# An antibody Fv against the phenylalanine patch of a nucleotidyl transferase

A phenylalanine marks this site, the first of four crowded into a short stretch of helix. It belongs to the target, a polymerase nucleotidyl transferase domain-containing protein from Cyanophyceae.

Target sequence: MRKLDALKLVKSHQEELQKLGVKSLNLFGSVARDQANSQSDVDILVELDESIGFFDFFRIKHYLEDLFQCPVDLGTVDALKEHLRQPILEEAIHVF

Starting Fv: VH: QVQLVESGPGLVQPSQSLSITCTVSGFSLTDYDVHWVRQSPGKGLEWLGVIDYKGEISYNAAFISRLSITKDNSKSQVFFKMNSLQPNDTAVYYCDRDNLGEFRMDYWGQGTLVTVSA VL: DVLMTQSPLSLPVSLGDQASISCRSSQTLGPLTAAAFFEWYLQKPGQSPKLLIYKGSKRYYGVPDRFSGSGSGTDFTLKISRVEAEDLGVYYCFQPFDGSATFGGGTKLEIK

The predicted pose of the binder on its target:
């Protein structure tokens, strides 16, 4: 998926993602570098509302996978190891 | 104080159904998810399913054909039913609380032993 | 089916030693997703399991800082920097997957 296409898809669905409990969303990895191919996963880093349940995390993952029509590697900022946060966030594209 | 207490039959005959009631206190079932886990010598810990704060359910795929999880928020009770028990279903059955839905089972009941006679 | 394989199955140590327990899954949700939900539990003799580590590396309330979790993807590790007598028991790793959740087989920590 091209970087600009990924940005447009996420941005046009921002309200629905926020209703699912997504406070912020960042793209990174091969899509963020505009180097993705047809077999690439979409790497996504989110901040979530503290009150979302188990189903809500997998609902967000499945919603994004349906949106992109490819696998999504979904993570949270607070689950990242301290030494990995800055390098990933420097590469990331903050969508919202 | 947060507490979960499992109440079950102790002994079940083969092919019969198991019913366990989890009574909770110190929190509301409208604010937290409740998971079911069992522990047996042969299989260790097995996650069985969850009923979330909204009442939505997910079952372990291996058990989905014979499990039913429901709850009554006003009674602070979660109900676990499993059909067609066999001797290898002998285990300690736990209910446990998920702390704000991040799959963190932070409080567990003491467990109830269920023995399926041979 | 997802398998969570812990090693070692039994870990005898002296008090004050470092202990290391590994957990390997047969599948991953992806490096980030796996870490977001990866957990460690301790079951002391005669007790219910208790949460130690969540989100791969975060200590639950009251868990001493001698416990640390690490890993990503399919490979996760729990370390105890200085084993104490109260650390005896069986350690379980845990991760949810779509349509299931799986515990590891357990690692028994034993004091010599």
């Amino acid at each position: 998926m091209r970087k600009l296409d990924a940005l447009k898809l996420v941005k046009s669905h921002q309200e629905e993602l926020q209703k699912l409990g997504v406070k912020s969303l960042n793209l990174f990895g091969s899509v963020a570098r505009d180097q993705a191919n047809s077999q690439s996963d979409v790497d996504i880093l989110v901040e979530l509302d503290e009150s979302i349940g188990f189903f809500d995390f997998f609902r967000i993952k499945h919603y994004l996978e349906d949106l992109f029509q490819c696998p999504v590697d979904l993570g949270t900022v607070d689950a990242l190891k301290e030494h990995l946060r800055q390098p990933i966030l420097e590469e990331a594209i903050h969508v919202f | 104080q947060v507490q979960l207490v499992e109440s079950g039959p102790g002994l079940v005959q083969p092919s019969q159904s198991l019913s366990i009631t989890c009574t909770v206190s110190g929190f509301s079932l409208t604010d937290y998810d409740v998971h079911w886990v069992r522990q047996s010598p042969g299989k260790g810990l097995e996650w069985l399913g969850v009923i979330d704060y909204k009442g939505e359910i997910s079952y372990n795929a291996a058990f989905i054909s014979r499990l039913s999880i429901t709850k009554d928020n006003s009674k602070s009770q979660v109900f676990f039913k499993m059909n067609s028990l066999q001797p290898n279903d002998t285990a300690v059955y736990y209910c446990d609380r998920d702390n704000l839905g991040e799959f963190r089972m932070d409080y567990w009941g003491q467990g109830t032993l269920v023995t399926v006679s041979a | 089916d997802v398998l969570m394989t812990q090693s070692p199955l039994s870990l005898p140590v002296s008090l004050g030693d470092q202990a290391s327990i590994s957990c390997r899954s047969s599948q991953t949700l992806g490096p980030l997703t796996a870490a977001a939900f990866f957990e460690w539990y301790l079951q002391k003799p005669g007790q219910s399991p208790k949460l130690l580590i969540y989100k791969g590396s975060k200590r639950y309330y009251g868990v001493p800082d001698r416990f640390s979790g690490s890993g990503s993807g399919t490979d996760f590790t729990l370390k105890i920097s200085r084993v104490e007598a109260e650390d005896l028991g069986v350690y379980y790793c845990f991760q949810p997957f779509d349509g299931s959740a799986t515990f590891g087989g357990g690692t028994k920590l034993e004091i010599k």

That residue is F54, and its companions are F55, F57 and F58. Target residues carry no prefix, while H: and L: mark the binder's heavy and light chains, each numbered sequentially. At the start, CDR-H3 and CDR-L3 meet at F54, CDR-H2 covers F55, and CDR-L1 reaches from F57 and F58 to the strand around D73.

All the structures here, and the effects on binding judged from them, are computed rather than measured. Each step is made on the incumbent, the best design so far, and compared with it.

## Step 1: L:P96->T / L:D98->S

The paired swap L:P96->T / L:D98->S ranks lower. In the incumbent, L:P96 rests on F54 and L:D98 hydrogen-bonds to H62. The variant cannot be placed reliably, and neither swap can be blamed alone.

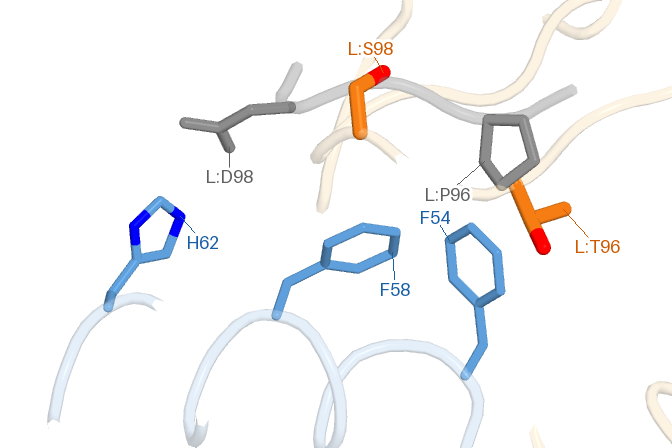
L:P96->T / L:D98->S near F54, F58 and H62, with old side chains gray, new ones orange and target residues blue. The close-ups each come from a single predicted structure, whose polar contacts are dashed; the text counts only contacts that most of the models share.

## Step 2: H:S58->M / L:F37->Y

H:S58->M / L:F37->Y is predicted to bind far worse. The original residues lie against F55 and F57 respectively. A longer side chain or an added hydroxyl might crowd these rings, but the variant's pose is too uncertain to tell.

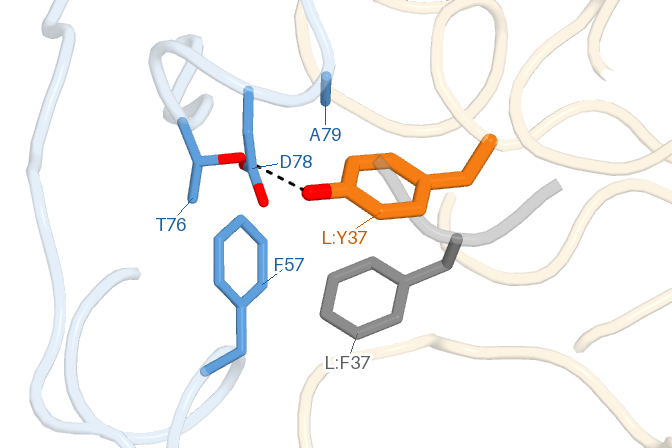
L:F37->Y with F57, T76, D78 and A79.

## Step 3: H:G101->Q

H:G101->Q is predicted to strengthen binding and is carried forward. Glycine offers a backbone hydrogen bond to F54. Glutamine instead lies along L48 and E50 and hydrogen-bonds to the backbone of L48, D49 and E50, a natural partner for an amide. Nearby, H:F103 leaves F54, H:H35 meets it, and H:L100 finds I52, so the gain may partly reflect repacking.

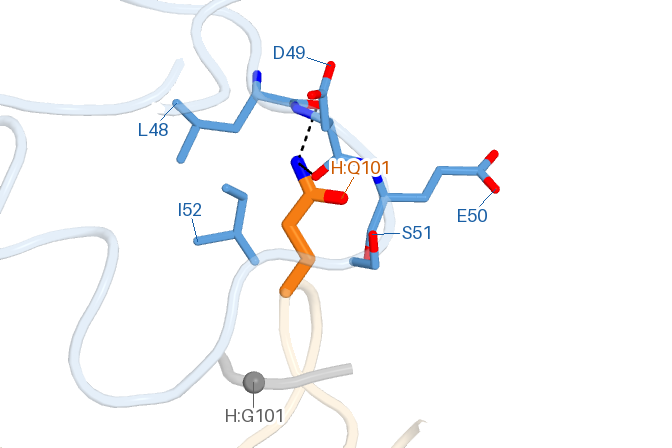
H:G101->Q beside L48 through I52, with the old binder laid onto the new pose.

## Step 4: L:F97->W

L:F97->W ranks about the same and is not kept. Either ring only grazes F54 and F58, so the larger one apparently adds little useful surface.

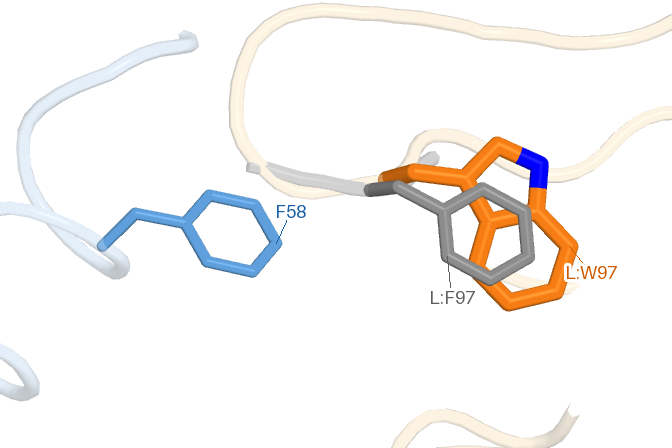
L:F97->W next to F58.

## Step 5: L:D98->T

L:D98->T is predicted to weaken binding sharply. Aspartate sits against F58 and hydrogen-bonds to H62, whereas threonine yields no dependable pose. Together with step 1, this suggests that a small hydroxyl cannot stand in for the carboxylate.

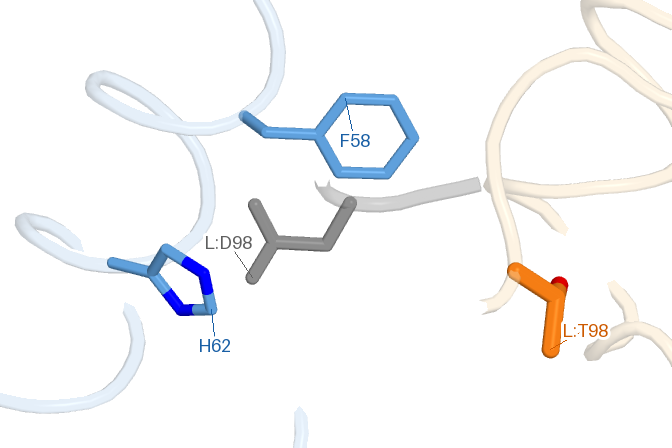
L:D98->T near F58 and H62, with the variant laid onto the earlier design's pose.

## Step 6: L:T33->R

With L:T33->R, the design ranks far lower. Threonine touches F57 while hydrogen-bonding to D73 and the L74 backbone, bridging helix and strand. Arginine is probably too long for that niche, though there is no trustworthy pose to confirm it.

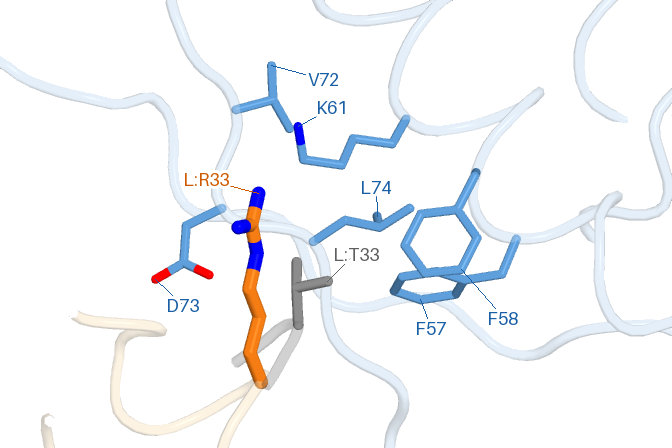
L:T33->R among F57, F58, K61, V72, D73 and L74.

## Step 7: L:P96->R

L:P96->R is predicted to bind far better and gives the new incumbent. Both residues contact F54, and the differences appear elsewhere. H:Q101 gains a backbone hydrogen bond with I52, L:S57 meets K81, and L:K58 trades a hydrogen bond to the D78 backbone for a salt bridge, although CDR-L1 gives up some packing. Removing proline's constraint may let the loops settle differently.

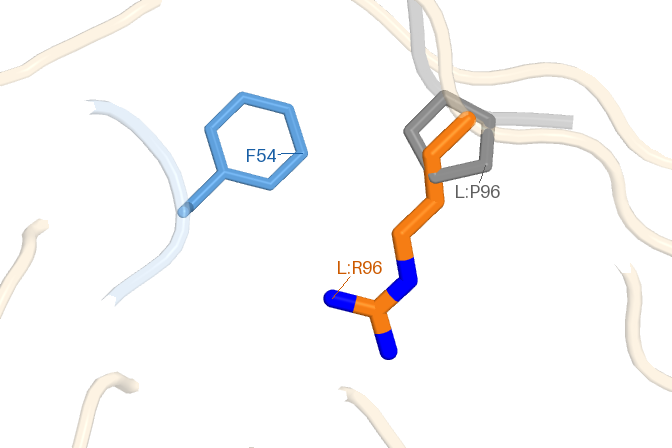
L:P96->R beside F54.

## Step 8: L:K55->W

L:K55->W leaves the ranking essentially unchanged, so lysine stays. Tryptophan still covers D78 and A79, but the salt bridges to D78 from this position and L:K58 disappear. New contacts elsewhere, including L:L32 with G75, may compensate.

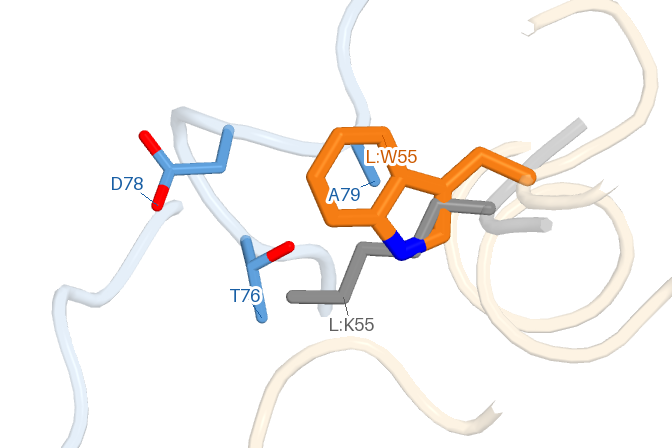
L:K55->W with T76, D78 and A79.

## Step 9: L:L32->D

L:L32->D ranks far worse. Leucine nestles against F28, L45 and D73, with its backbone bonded to D73. With aspartate the pose shifts: its backbone bonds to K81 instead, and L:T33 loses backbone hydrogen bonds to D73 and L74. A carboxylate is presumably unwelcome on a greasy surface beside another acid.

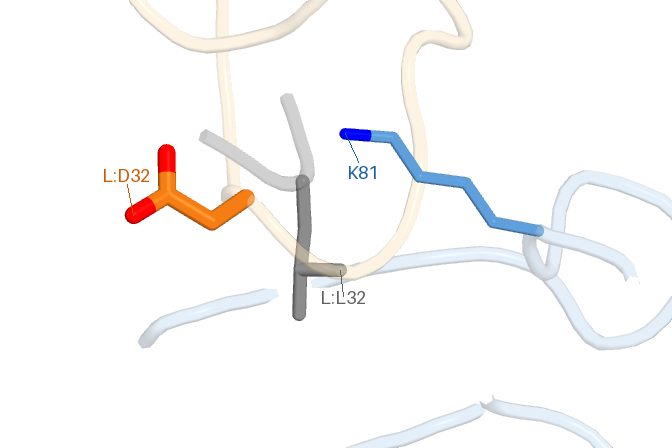
L:L32->D and K81, with the old binder laid onto the new pose.

## Step 10: H:S58->A / L:A36->L

H:S58->A / L:A36->L ranks higher, and both swaps are kept. H:A58 contacts F55 just as serine does. Where L:A36 only brushes T76 and A79, leucine reaches F57 and sits against T76. That added hydrophobic packing is a plausible source of the gain, but the two swaps are not tested apart.

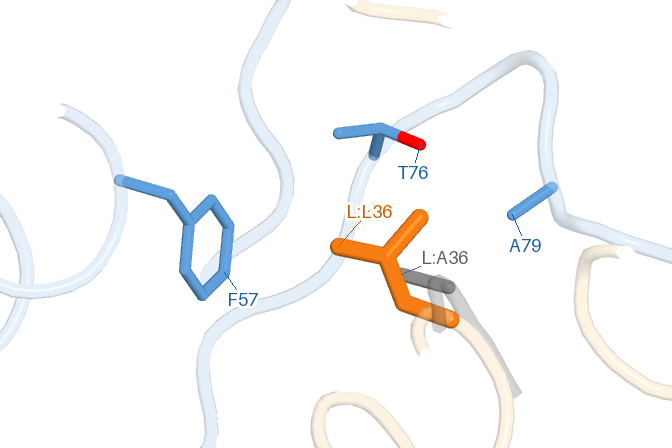
L:A36->L with F57, T76 and A79.

## Step 11: L:L36->P

L:L36->P is predicted to weaken binding greatly. Proline gives up F57 and T76 and scarcely reaches A79, while L:L32 comes off F28. Besides being shorter, proline may distort CDR-L1.

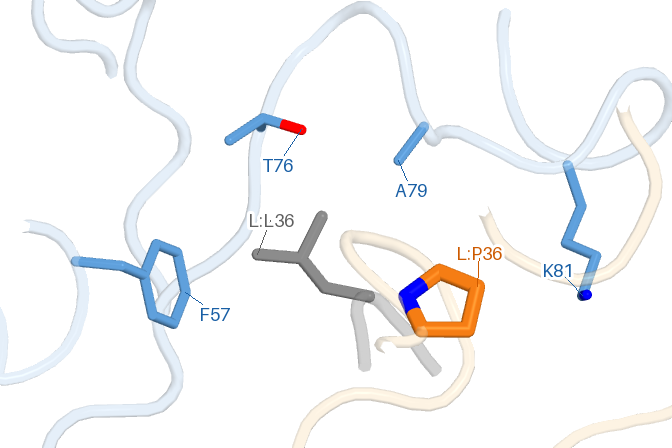
L:L36->P with F57, T76, A79 and K81.

## Step 12: H:Q101->G

The reversion H:Q101->G ranks about level with the incumbent, which keeps its glutamine. Glycine loses the contacts with L48 and E50 but retains the backbone hydrogen bond to I52. The side chain that helps in step 3 thus seems dispensable in this later setting, perhaps because the main chain now holds the loop in place.

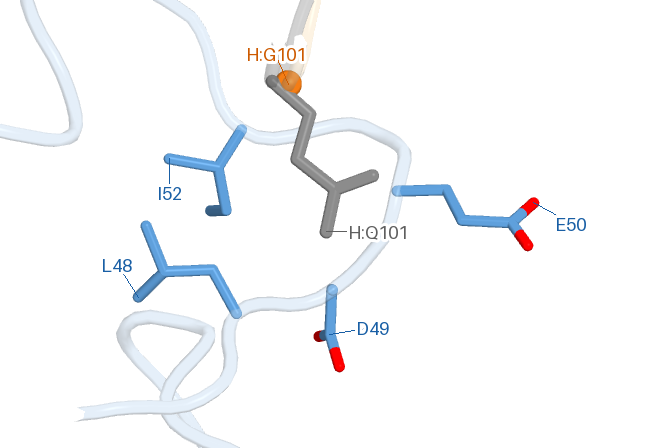
H:Q101->G beside L48, D49, E50 and I52.

## Step 13: L:P31->R

L:P31->R makes no clear difference to predicted binding and is dropped. Proline hardly meets D73, whereas arginine forms a hydrogen bond to it through the backbone, with no salt bridge. Neighbouring residues gain packing against F57 and F58, so the contacts do not explain the flat result.

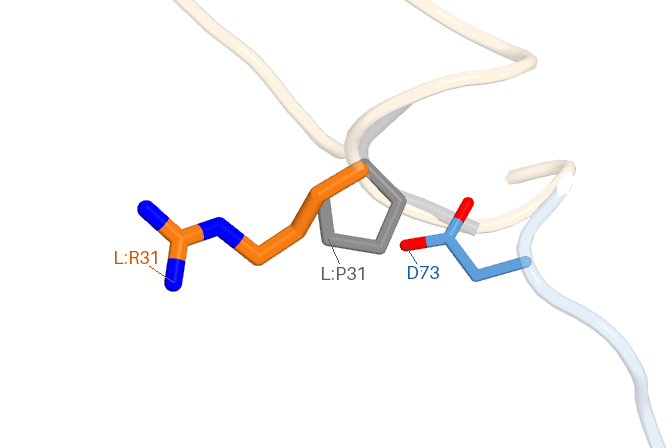
L:P31->R next to D73.

## Step 14: H:Y53->V

H:Y53->V is predicted to bind worse. Tyrosine hydrogen-bonds to D56 and the S51 backbone, while valine merely leans on G53. The bond between H:Q101 and I52 also goes. New contacts from H:D33 to G53 and F54 apparently cannot repay these losses.

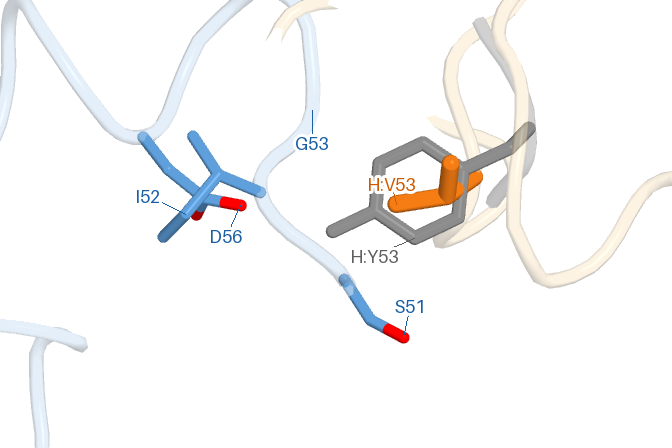
H:Y53->V with S51, I52, G53 and D56.

## Step 15: L:R96->L

L:R96->L ranks much the same, and arginine remains. Leucine keeps the contact with F54, so the gain in step 7 probably does not depend on positive charge. A sizeable side chain in place of proline may be enough.

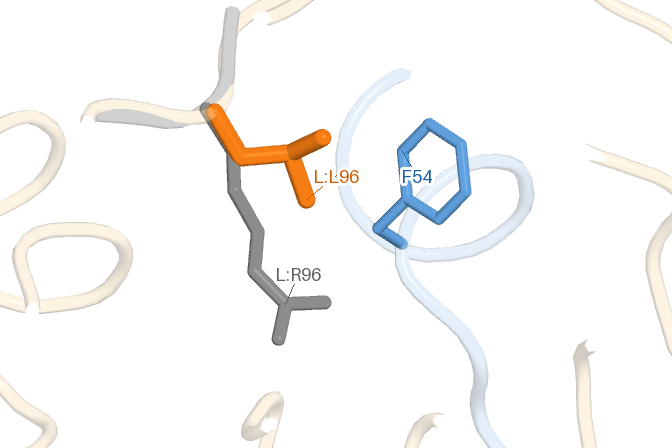
L:R96->L beside F54.

## Step 16: L:L32->D / L:L36->F

L:L32->D / L:L36->F ranks far lower. Aspartate again abandons F28 and D73 for a backbone bond to K81. L:F36 keeps F57 and exchanges T76 for G75 and A79. Step 9 suggests that the aspartate could account for the whole loss, leaving the phenylalanine's effect unknown.

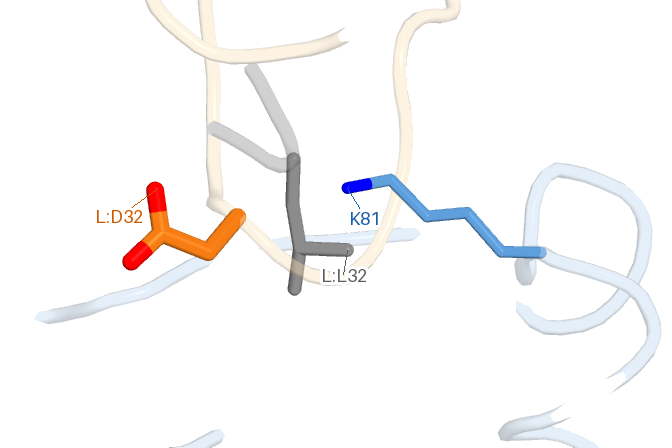
L:L32->D and K81, with the old binder laid onto the new pose.

## The final design: H:S58->A / H:G101->Q / L:A36->L / L:P96->R

The best design is the incumbent from step 10. It ranks far higher than the start, and its interface is predicted with confidence.

Final Fv: VH: QVQLVESGPGLVQPSQSLSITCTVSGFSLTDYDVHWVRQSPGKGLEWLGVIDYKGEIAYNAAFISRLSITKDNSKSQVFFKMNSLQPNDTAVYYCDRDNLQEFRMDYWGQGTLVTVSA VL: DVLMTQSPLSLPVSLGDQASISCRSSQTLGPLTAALFFEWYLQKPGQSPKLLIYKGSKRYYGVPDRFSGSGSGTDFTLKISRVEAEDLGVYYCFQRFDGSATFGGGTKLEIK

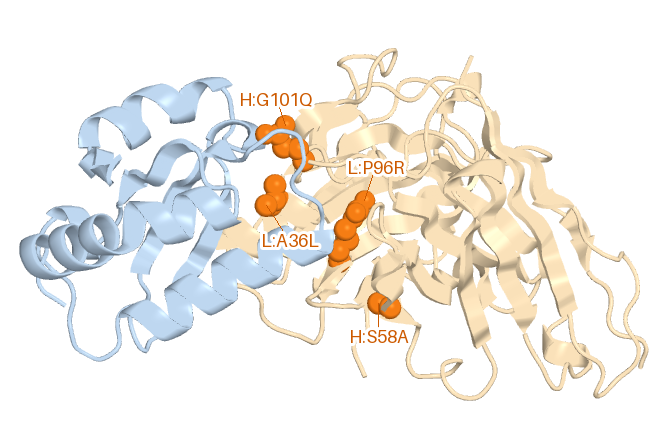
The whole final complex, with the target pale blue, the binder pale orange and the side chains that differ from the start as orange spheres.

## What this target wants

The predictions favor a largely hydrophobic cover over the phenylalanine helix. H:F103, L:F37 and L:R96 surround F54, and leucine serves about as well as that arginine. CDR-H2 covers F55, with a small residue at H:58. CDR-L1 does best with leucine at L:36, against F57 and T76, and leucine at L:32, against F28 and the neighbouring strand.

Around this core, the models prefer well-placed hydrogen bonds: compact L:T33 at D73 and L74, the L:D98 carboxylate at H62, and H:Y53 reaching S51 and D56. H:101 pairs with the I52 backbone, as either glutamine or glycine in the final setting. Positions L:31, L:55 and L:97 accept the larger residues tried without a predicted gain.

The changes to avoid are an acid at L:32, arginine at L:33, proline at L:36 or L:96, threonine at L:98 and valine at H:53.